# Nanobody substitutions at the surface of a FabZ family protein

The starting design was a 118-residue nanobody (VHH) with no reliably predicted position on its target, a 3-hydroxyacyl-ACP dehydratase FabZ family protein from Breoghania sp. All structures and binding changes described here were computed, not measured.

Target sequence: MSDTTVVTRDVGTCGVVFPSCESLLKHRQPFLFVSQGVIDKEDGSARCDYRFDEDAWFFEGHFPQAPIVPGVLVLEMAAQTANTVLSARCERPVKAYLVSVQNAVFKAPVGAGDTIVAHARLMDGSQTQRKLASGDFLRFKVSVRRDETVCMRGEVTLCLAD

Starting nanobody: QVKLEESGGGLVQAGGSLRLSCAASGRTGILGVMGWFRQTPGKERELVAAIFLRASFSHYADSVKGRFTISRDNAKSTVYLQMNSLKPEDTAVYYCAANDKYSSDTYWGPGTQVTVSS

Computed backbone of the complex, before any changes:
């Protein structure tokens, strides 16, 4: 006898969650660039996906008749992915400011209708074990991929603001 | 409502292989991520592997990378876990999990026992 049970509350998952990313972020449309995630609170990492719809507001100007996602918005997606790590650790949506960007390289364009996955991981593994506080600076290694193609990589520093 | 049902667990010698299946039924269009967790008695469930259904991107725990492969049937809401080079440490109850892409809810199957003997 097989009996499939749907449980809405997860107990004992070693800190890994599958969130709707909106539930873990203060960001909202039109400035929300992550959809679903796999987030590991213990190792300080997250992967989030997103699809840039063909009718997104920025394509009108970037570039007329040649839609390309602005590199800064690919970077923003990566920063929002890093923010989900902080929110998951705090067990609530938290606000964080993007304070600095280091070693960013944009390796391939992201087009209208592309689906991409961002990966963010805390660079200092010891920070995965300590309590987060407002004013903390947290540095993440980040990358964004379309399938096997790396579109962007670099590092971002977030400052926890609440 | 989404229902998850695992199959394919069992007893296997160290170094052997097993393939787990997870069939999803019901309103499966709401699912965004599916994956496998495992649990040993007295410990919390740990992630084994996950797949982003829209992106077809797969993620693995370090302990299984290179030995396990998550995949899906393109025509069905079924996800597979191919487990090769099994070790006694892989002995656990394996749970299929999936998220609702519109909420934080996670759906769980009832689990299937995998036992790897030395």
């Amino acid at each position: 006898m097989s009996d499939t049970t749907v449980v809405t509350r997860d107990v004992g998952t070693c800190g890994v969650v599958f969130p709707s990313c909106e539930s873990l972020l203060k960001h909202r449309q039109p400035f929300l660039f992550v959809s679903q995630g796999v987030i590991d609170k213990e190792d300080g990492s997250a992967r989030c996906d997103y699809r840039f719809d063909e009718d997104a507001w920025f394509f009108e100007g970037h570039f007329p008749q040649a839609p390309i996602v602005p590199g800064v918005l690919v970077l923003e997606m990566a920063a929002q992915t890093a923010n989900t790590v902080l929110s998951a650790r705090c067990e609530r949506p938290v606000k964080a400011y993007l304070v600095s960007v280091q070693n960013a390289v944009f390796k391939a364009p992201v087009g209208a209708g592309d689906t991409i996955v961002a990966h963010a991981r805390l660079m200092d593994g010891s920070q995965t074990q300590r309590k987060l506080a407002s004013g903390d600076f947290l540095r993440f290694k980040v990358s964004v991929r379309r399938d096997e193609t790396v579109c962007m990589r670099g590092e971002v520093t977030l400052c926890l603001a609440d | 409502q989404v229902k998850l049902e695992e199959s394919g667990g069992g007893l296997v010698q160290a170094g052997g292989s097993l393939r787990l299946s997870c069939a999803a039924s019901g309103r499966t269009g709401i699912l965004g991520v599916m994956g496998w967790f495992r649990q040993t008695p007295g410990k919390e469930r740990e992630l084994v592997a996950a797949i982003f259904l829209r992106a077809s991107f797969s993620h693995y725990a370090d302990s299984v990378k290179g030995r396990f492969t998550i995949s899906r049937d393109n025509a069905k809401s079924t996800v597979y876990l191919q487990m090769n080079s099994l070790k006694p440490e892989d002995t656990a109850v394996y749970y299929c999990a999936a998220n609702d892409k519109y909420s934080s809810d996670t759906y769980w199957g009832p689990g299937t026992q995998v036992t790897v003997s030395s």

Residues are numbered sequentially along each chain, without an antibody numbering scheme. Each step modified the current lead, initially the starting design, and was compared with it.

## 1. S103N

The S103N variant was predicted to engage the target more strongly than the starting design did. A defined pose emerged, in which Asn103 of the binder's CDR3 loop formed a backbone-to-backbone hydrogen bond with target Ser20. Because that bond did not involve the side chain, asparagine may have helped by favoring a suitable loop shape. The variant became the current lead.

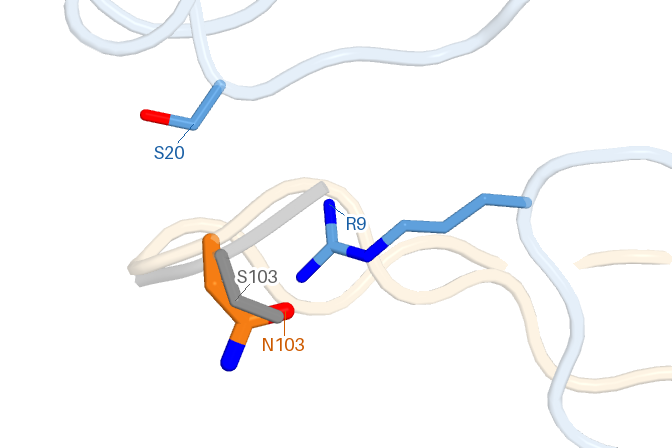
S103N beside target Arg9 and Ser20, with the old side chain in gray, the new one in orange and target residues in blue. Here and below, any dashes link polar atoms that lie close in one sampled model; the text goes by what most predictions agree on, which may be fewer bonds.

## 2. Y102L and T106Q

Once Y102L and T106Q were in the sequence, predicted affinity was lower. In the lead's CDR3, Tyr102 had grazed target Ser20, and Thr106 had shared a backbone-to-backbone hydrogen bond with target Thr8. The variant could not be placed reliably, so its contacts offered no explanation, and neither substitution could be singled out. The current lead was retained.

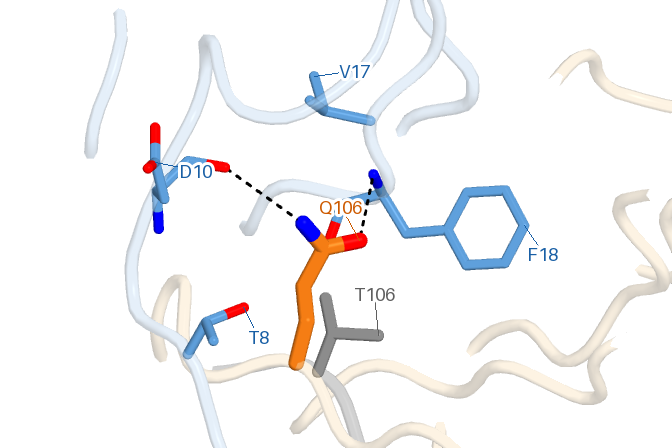
T106Q with target Thr8, Asp10, Val17 and Phe18.

## 3. S58P

For S58P, the verdict was a large gain in predicted binding. Neither serine nor proline at this CDR2 position made a consistent target contact. However, the adjacent binder residue Phe57 shifted its packing from target Arg47 to Arg145. Binder Ser104 also gained a hydrogen bond to the backbone of target Ser20, while binder Trp108 left target Val11.

Proline restricts backbone rotation, so it may have acted indirectly, holding CDR2 in a shape that suited the target. S58P was carried forward alongside S103N.

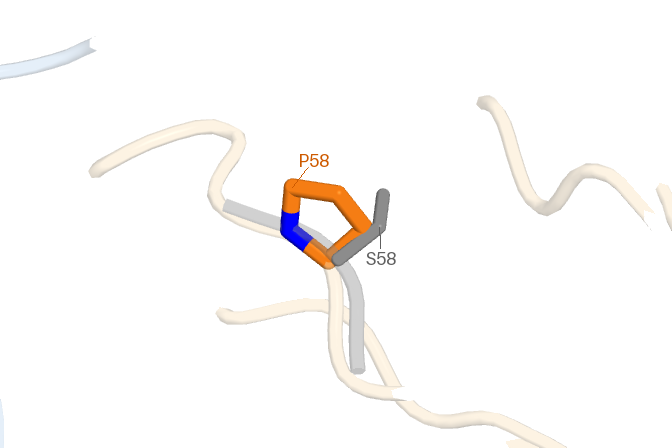
S58P, with no target residue near enough to be drawn.

## 4. N99T and S104P

Together, N99T and S104P seemed to diminish predicted affinity sharply. In CDR3, Thr99 reproduced the contacts of Asn99, lying against target Phe18 and hydrogen bonding to its backbone and to target Gln36. Binder Ser104 had rested on target Pro19 and hydrogen bonded to target Ser23 and the Ser20 backbone, whereas Pro104 only leaned on Ser23.

Elsewhere, binder Arg54 lost its hydrogen bond to target Ser35 and its salt bridge with target Asp49, and binder Asp62 approached the similarly charged target Asp43. Proline's lack of a hydrogen bond donor may have contributed, but the substitutions were not separated. Neither was kept.

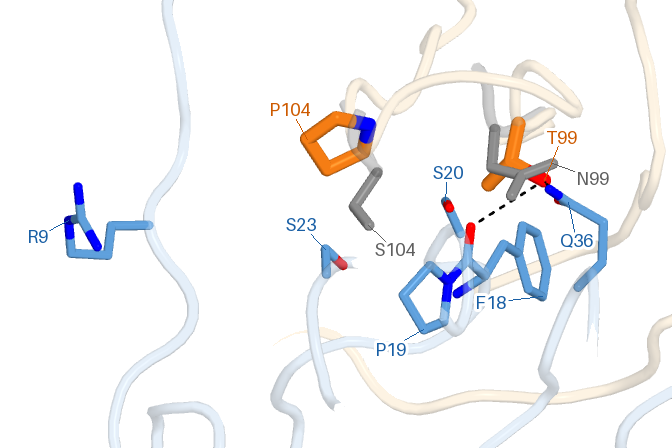
N99T and S104P with target Arg9, Phe18, Pro19, Ser20, Ser23 and Gln36.

## 5. M34F

The M34F variant was predicted to engage the target less strongly than the current lead did. Both side chains at this CDR1 position made only marginal contact with target Phe18. The losses lay farther away: binder Asp105 separated from target Val7, and binder Trp108 from target Val6 and Thr8. Position 34 usually faces the nanobody core, where a rigid ring could have displaced neighboring segments. Met34 was retained.

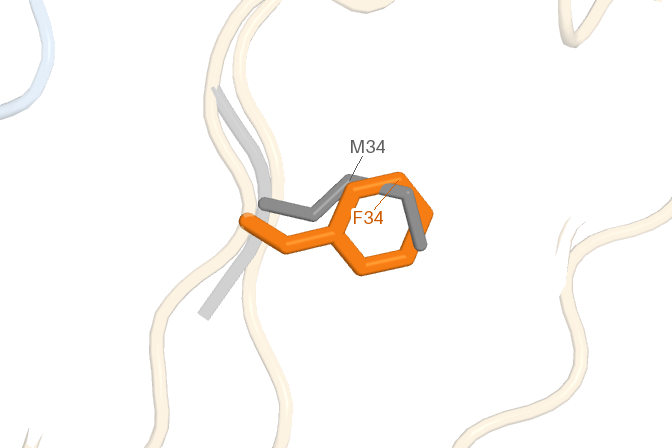
M34F, with no target residue within drawing distance.

## 6. Y102L and T106Q with Pro58 present

With Y102L and T106Q added to the Pro58 lead, predicted affinity was higher. Leu102 gave up the tyrosine's slight contact with target Ser20. Binder position 106 exchanged its backbone pairing with target Thr8 for a hydrogen bond to the backbone of target Phe18, plausibly aided by glutamine's longer reach. Binder Phe37 and Leu47 moved from target Val16 to target Val17 and Asp40, respectively, and binder Phe57 regained target Arg47.

The same pair had been unfavorable in step 2, and the backgrounds differed only by S58P. Its benefit therefore depended on that substitution, although the share of each member remained unknown. Both entered the current lead.

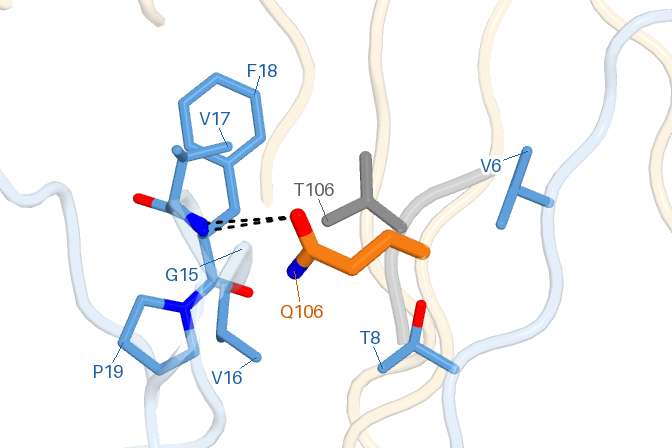
T106Q with target Val6, Thr8 and the stretch from Gly15 to Pro19.

## 7. K101F

K101F returned a large loss in predicted binding. Lysine and phenylalanine at this CDR3 position both lay against target Gln36, but binder Leu47 lost its contact with target Asp40. A flexible, charged side chain may suit the polar glutamine better than an aromatic ring does, though the contacts did not account for the size of the loss. Lys101 stayed.

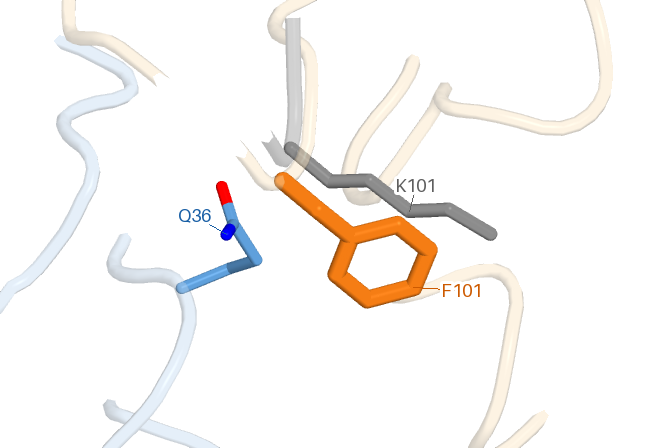
K101F next to target Gln36.

## 8. G35I and N103G

The combination of G35I and N103G appeared to reduce computed affinity greatly. In the lead, Gly35 of CDR1 had just reached target Phe18, and Asn103 of CDR3 had brushed target Ser20. The variant had no dependable pose. Isoleucine could have crowded the interface, and glycine could have loosened CDR3, but this step could not distinguish those effects. Both were discarded.

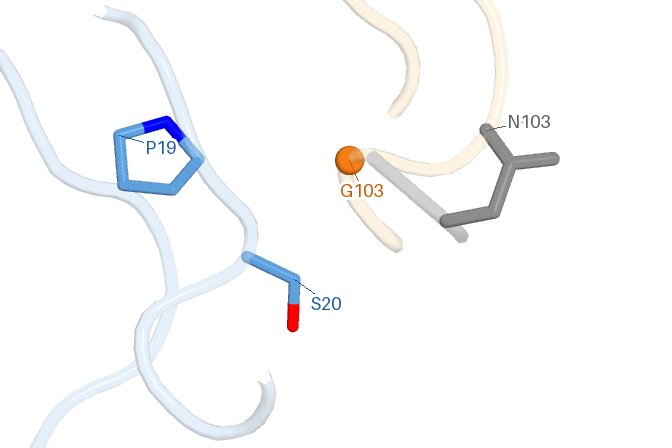
N103G near target Pro19 and Ser20.

## 9. G35L

The G35L variant was predicted to engage the target far less strongly than the current lead did. Replacing the binder glycine beside target Phe18 was enough by itself to leave the pose unresolved. Both variants with a bulky residue here fared poorly, suggesting that the absence of a side chain left room for the target's ring or for the binder residues around it. Gly35 was retained.

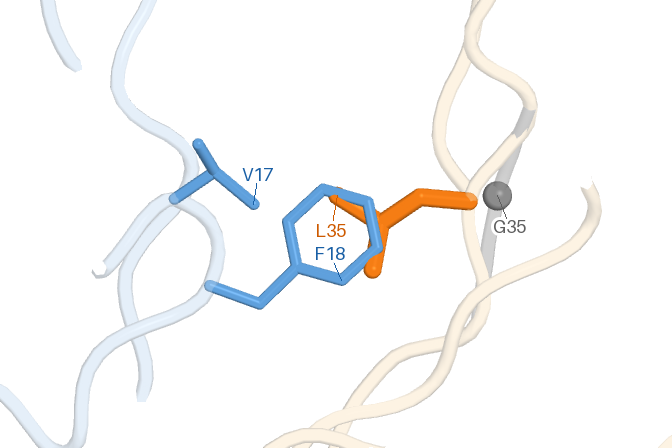
G35L laid onto the earlier design's pose, with target Val17 and Phe18.

## 10. R54A and S104Y

Once R54A and S104Y were present, expected affinity was much lower. Arg54 in CDR2 had formed a salt bridge with target Asp49, hydrogen bonded to target Ser35 and rested against target Arg51. Ser104 in CDR3 had hydrogen bonded to target Ser23. No reliable placement was found for the variant. Alanine cannot supply arginine's polar interactions, and tyrosine may have been too large for the serine's site, so either could have been responsible. Neither was adopted.

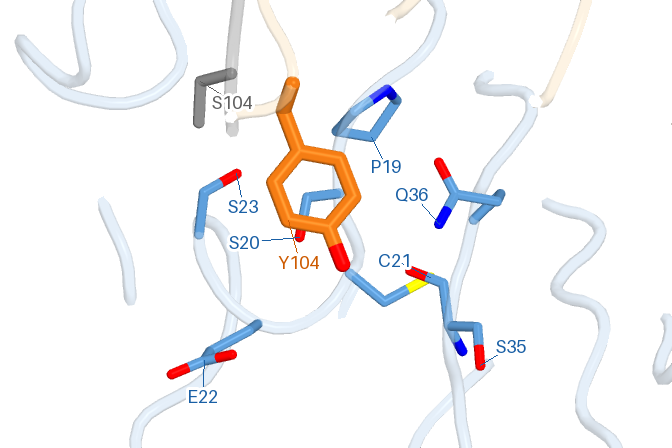
S104Y laid onto the earlier design's pose, with target Pro19 through Ser23, Ser35 and Gln36.

## 11. N103S and D105E

For N103S with D105E, the verdict on predicted binding was roughly neutral. Within CDR3, Ser103 lacked the asparagine's faint contact with target Ser20, and position 105 traded a glancing contact with target Arg9 for one with target Thr8. These peripheral changes preserved polarity and charge, which was consistent with a small net effect. The current lead remained unchanged.

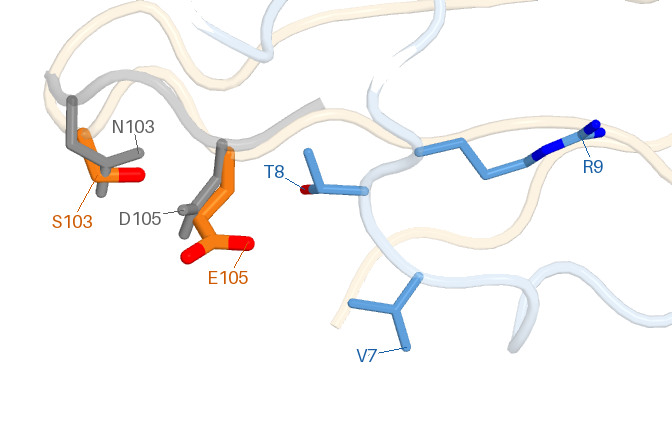
D105E and N103S with target Val7, Thr8 and Arg9.

## 12. D100K

D100K seemed to weaken predicted affinity substantially. Asp100 in CDR3 had no persistent target partner. Lys100 gained a hydrogen bond through its backbone to target Gln36, but binder Gln106 lost its bond to the backbone of target Phe18. The charge reversal may have rearranged the loop at a cost that the new bond could not offset. Asp100 was kept.

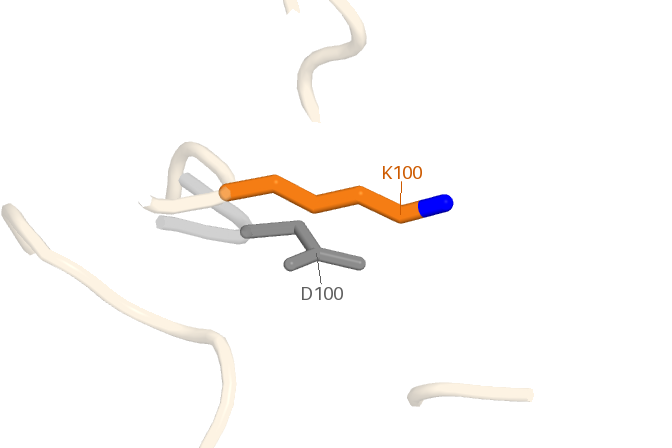
D100K, with no target residue close enough to appear.

## 13. N103S

The variant carrying N103S alone was predicted to engage the target less strongly than the current lead did. Both residues only skimmed target Ser20, so the contacts did not explain the difference. The result agreed with step 1 in favoring asparagine when binder position 105 was aspartate. Asn103 remained.

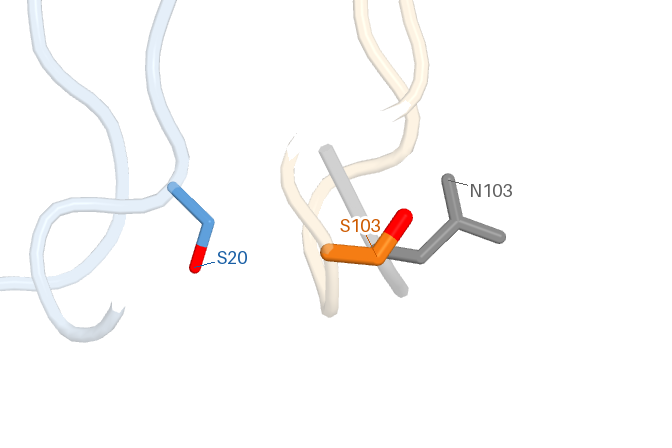
N103S beside target Ser20.

## 14. D105E

With D105E alone in the sequence, modelled affinity was much lower. Binder Asp105 had lightly touched target Arg9, whereas Glu105 found no stable partner. Binder Phe37 slipped from target Val17 back to Val16, and target Asp40 lost both its packing with binder Leu47 and its hydrogen bond with binder His59.

The longer side chain may have shifted the binder in this background. However, N103S and D105E were each unfavorable alone yet about neutral together, an interdependence that the contacts left unexplained. D105E was not retained.

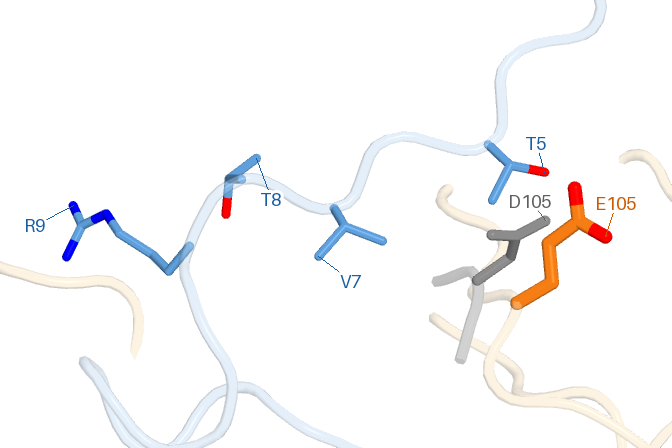
D105E with target Thr5, Val7, Thr8 and Arg9.

## 15. A50K

A50K registered a large loss in predicted binding. Ala50 in CDR2 had nestled against target Phe18 and Val38, and the lysine variant could not be positioned with confidence. A long, charged side chain was probably hard to accommodate in this close hydrophobic contact. Ala50 was retained.

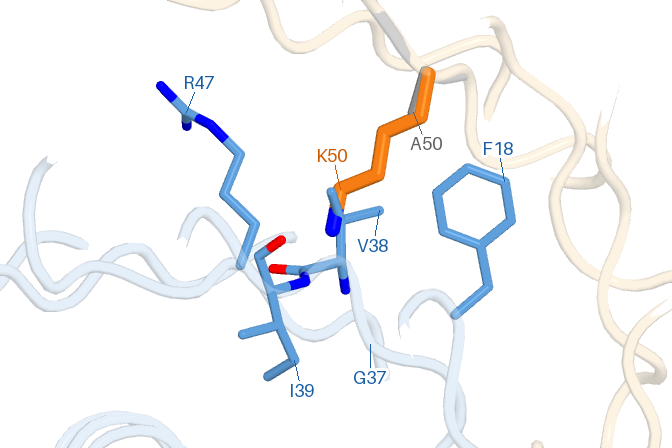
A50K laid onto the earlier design's pose, with target Phe18, Gly37, Val38, Ile39 and Arg47.

## Final design and target preferences

The best design was the lead from step 6, carrying S58P, Y102L, S103N and T106Q. Its predicted binding was far better than that of the starting design, and its interface was modelled with moderate confidence.

Final nanobody: QVKLEESGGGLVQAGGSLRLSCAASGRTGILGVMGWFRQTPGKERELVAAIFLRASFPHYADSVKGRFTISRDNAKSTVYLQMNSLKPEDTAVYYCAANDKLNSDQYWGPGTQVTVSS

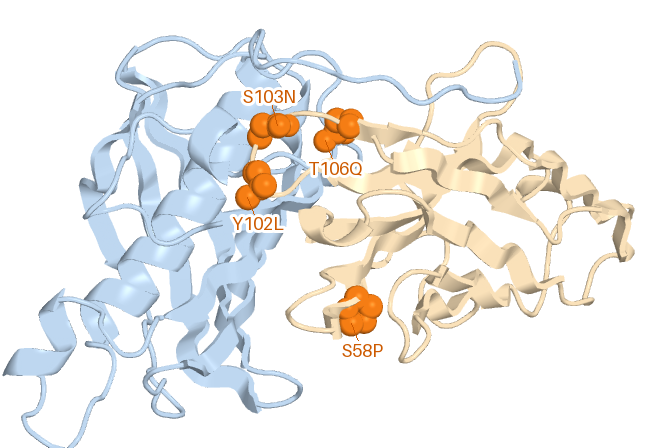
The final complex, with the target in pale blue, the binder in pale orange and side chains that differ from the start as orange spheres.

The predictions favored a largely hydrophobic pocket around target Phe18, combining binder Val33, Phe37 and Leu47 with the small Ala50 and Ala97, and Gly35 at its edge. The amide side chains of binder Asn99 and Gln106 hydrogen bonded to that phenylalanine's backbone.

On the target's strands, the favored design used aromatic and polar CDR2 residues. Binder Phe52 covered target Gln36 to Val38 and Arg47 to Asp49, while binder Phe57 met target Arg47, Val117 and Arg145. Binder His59 hydrogen bonded to target Asp40 and Arg47, and binder Arg54 supplied a positive charge for target Asp49. In CDR3, Lys101 lay against target Gln36, and the small, polar Ser104 bonded to target Ser23. Binder Asp62 paired with target Arg121, although it and binder Glu46 sat near the acidic target Asp43 and Glu42, respectively. Many of these positions were never varied individually, so their roles were inferred from the structure.

The predictions also favored Pro58, Asp100 and the pairing of Asn103 with Asp105 in the binder, despite little direct contact. They argued against bulk at binder position 35, a long charged residue at 50, phenylalanine at 34 or 101, and charge reversal at 100. Because CDR3 substitutions depended on their background, they were best judged in combination and reassessed when the lead changed.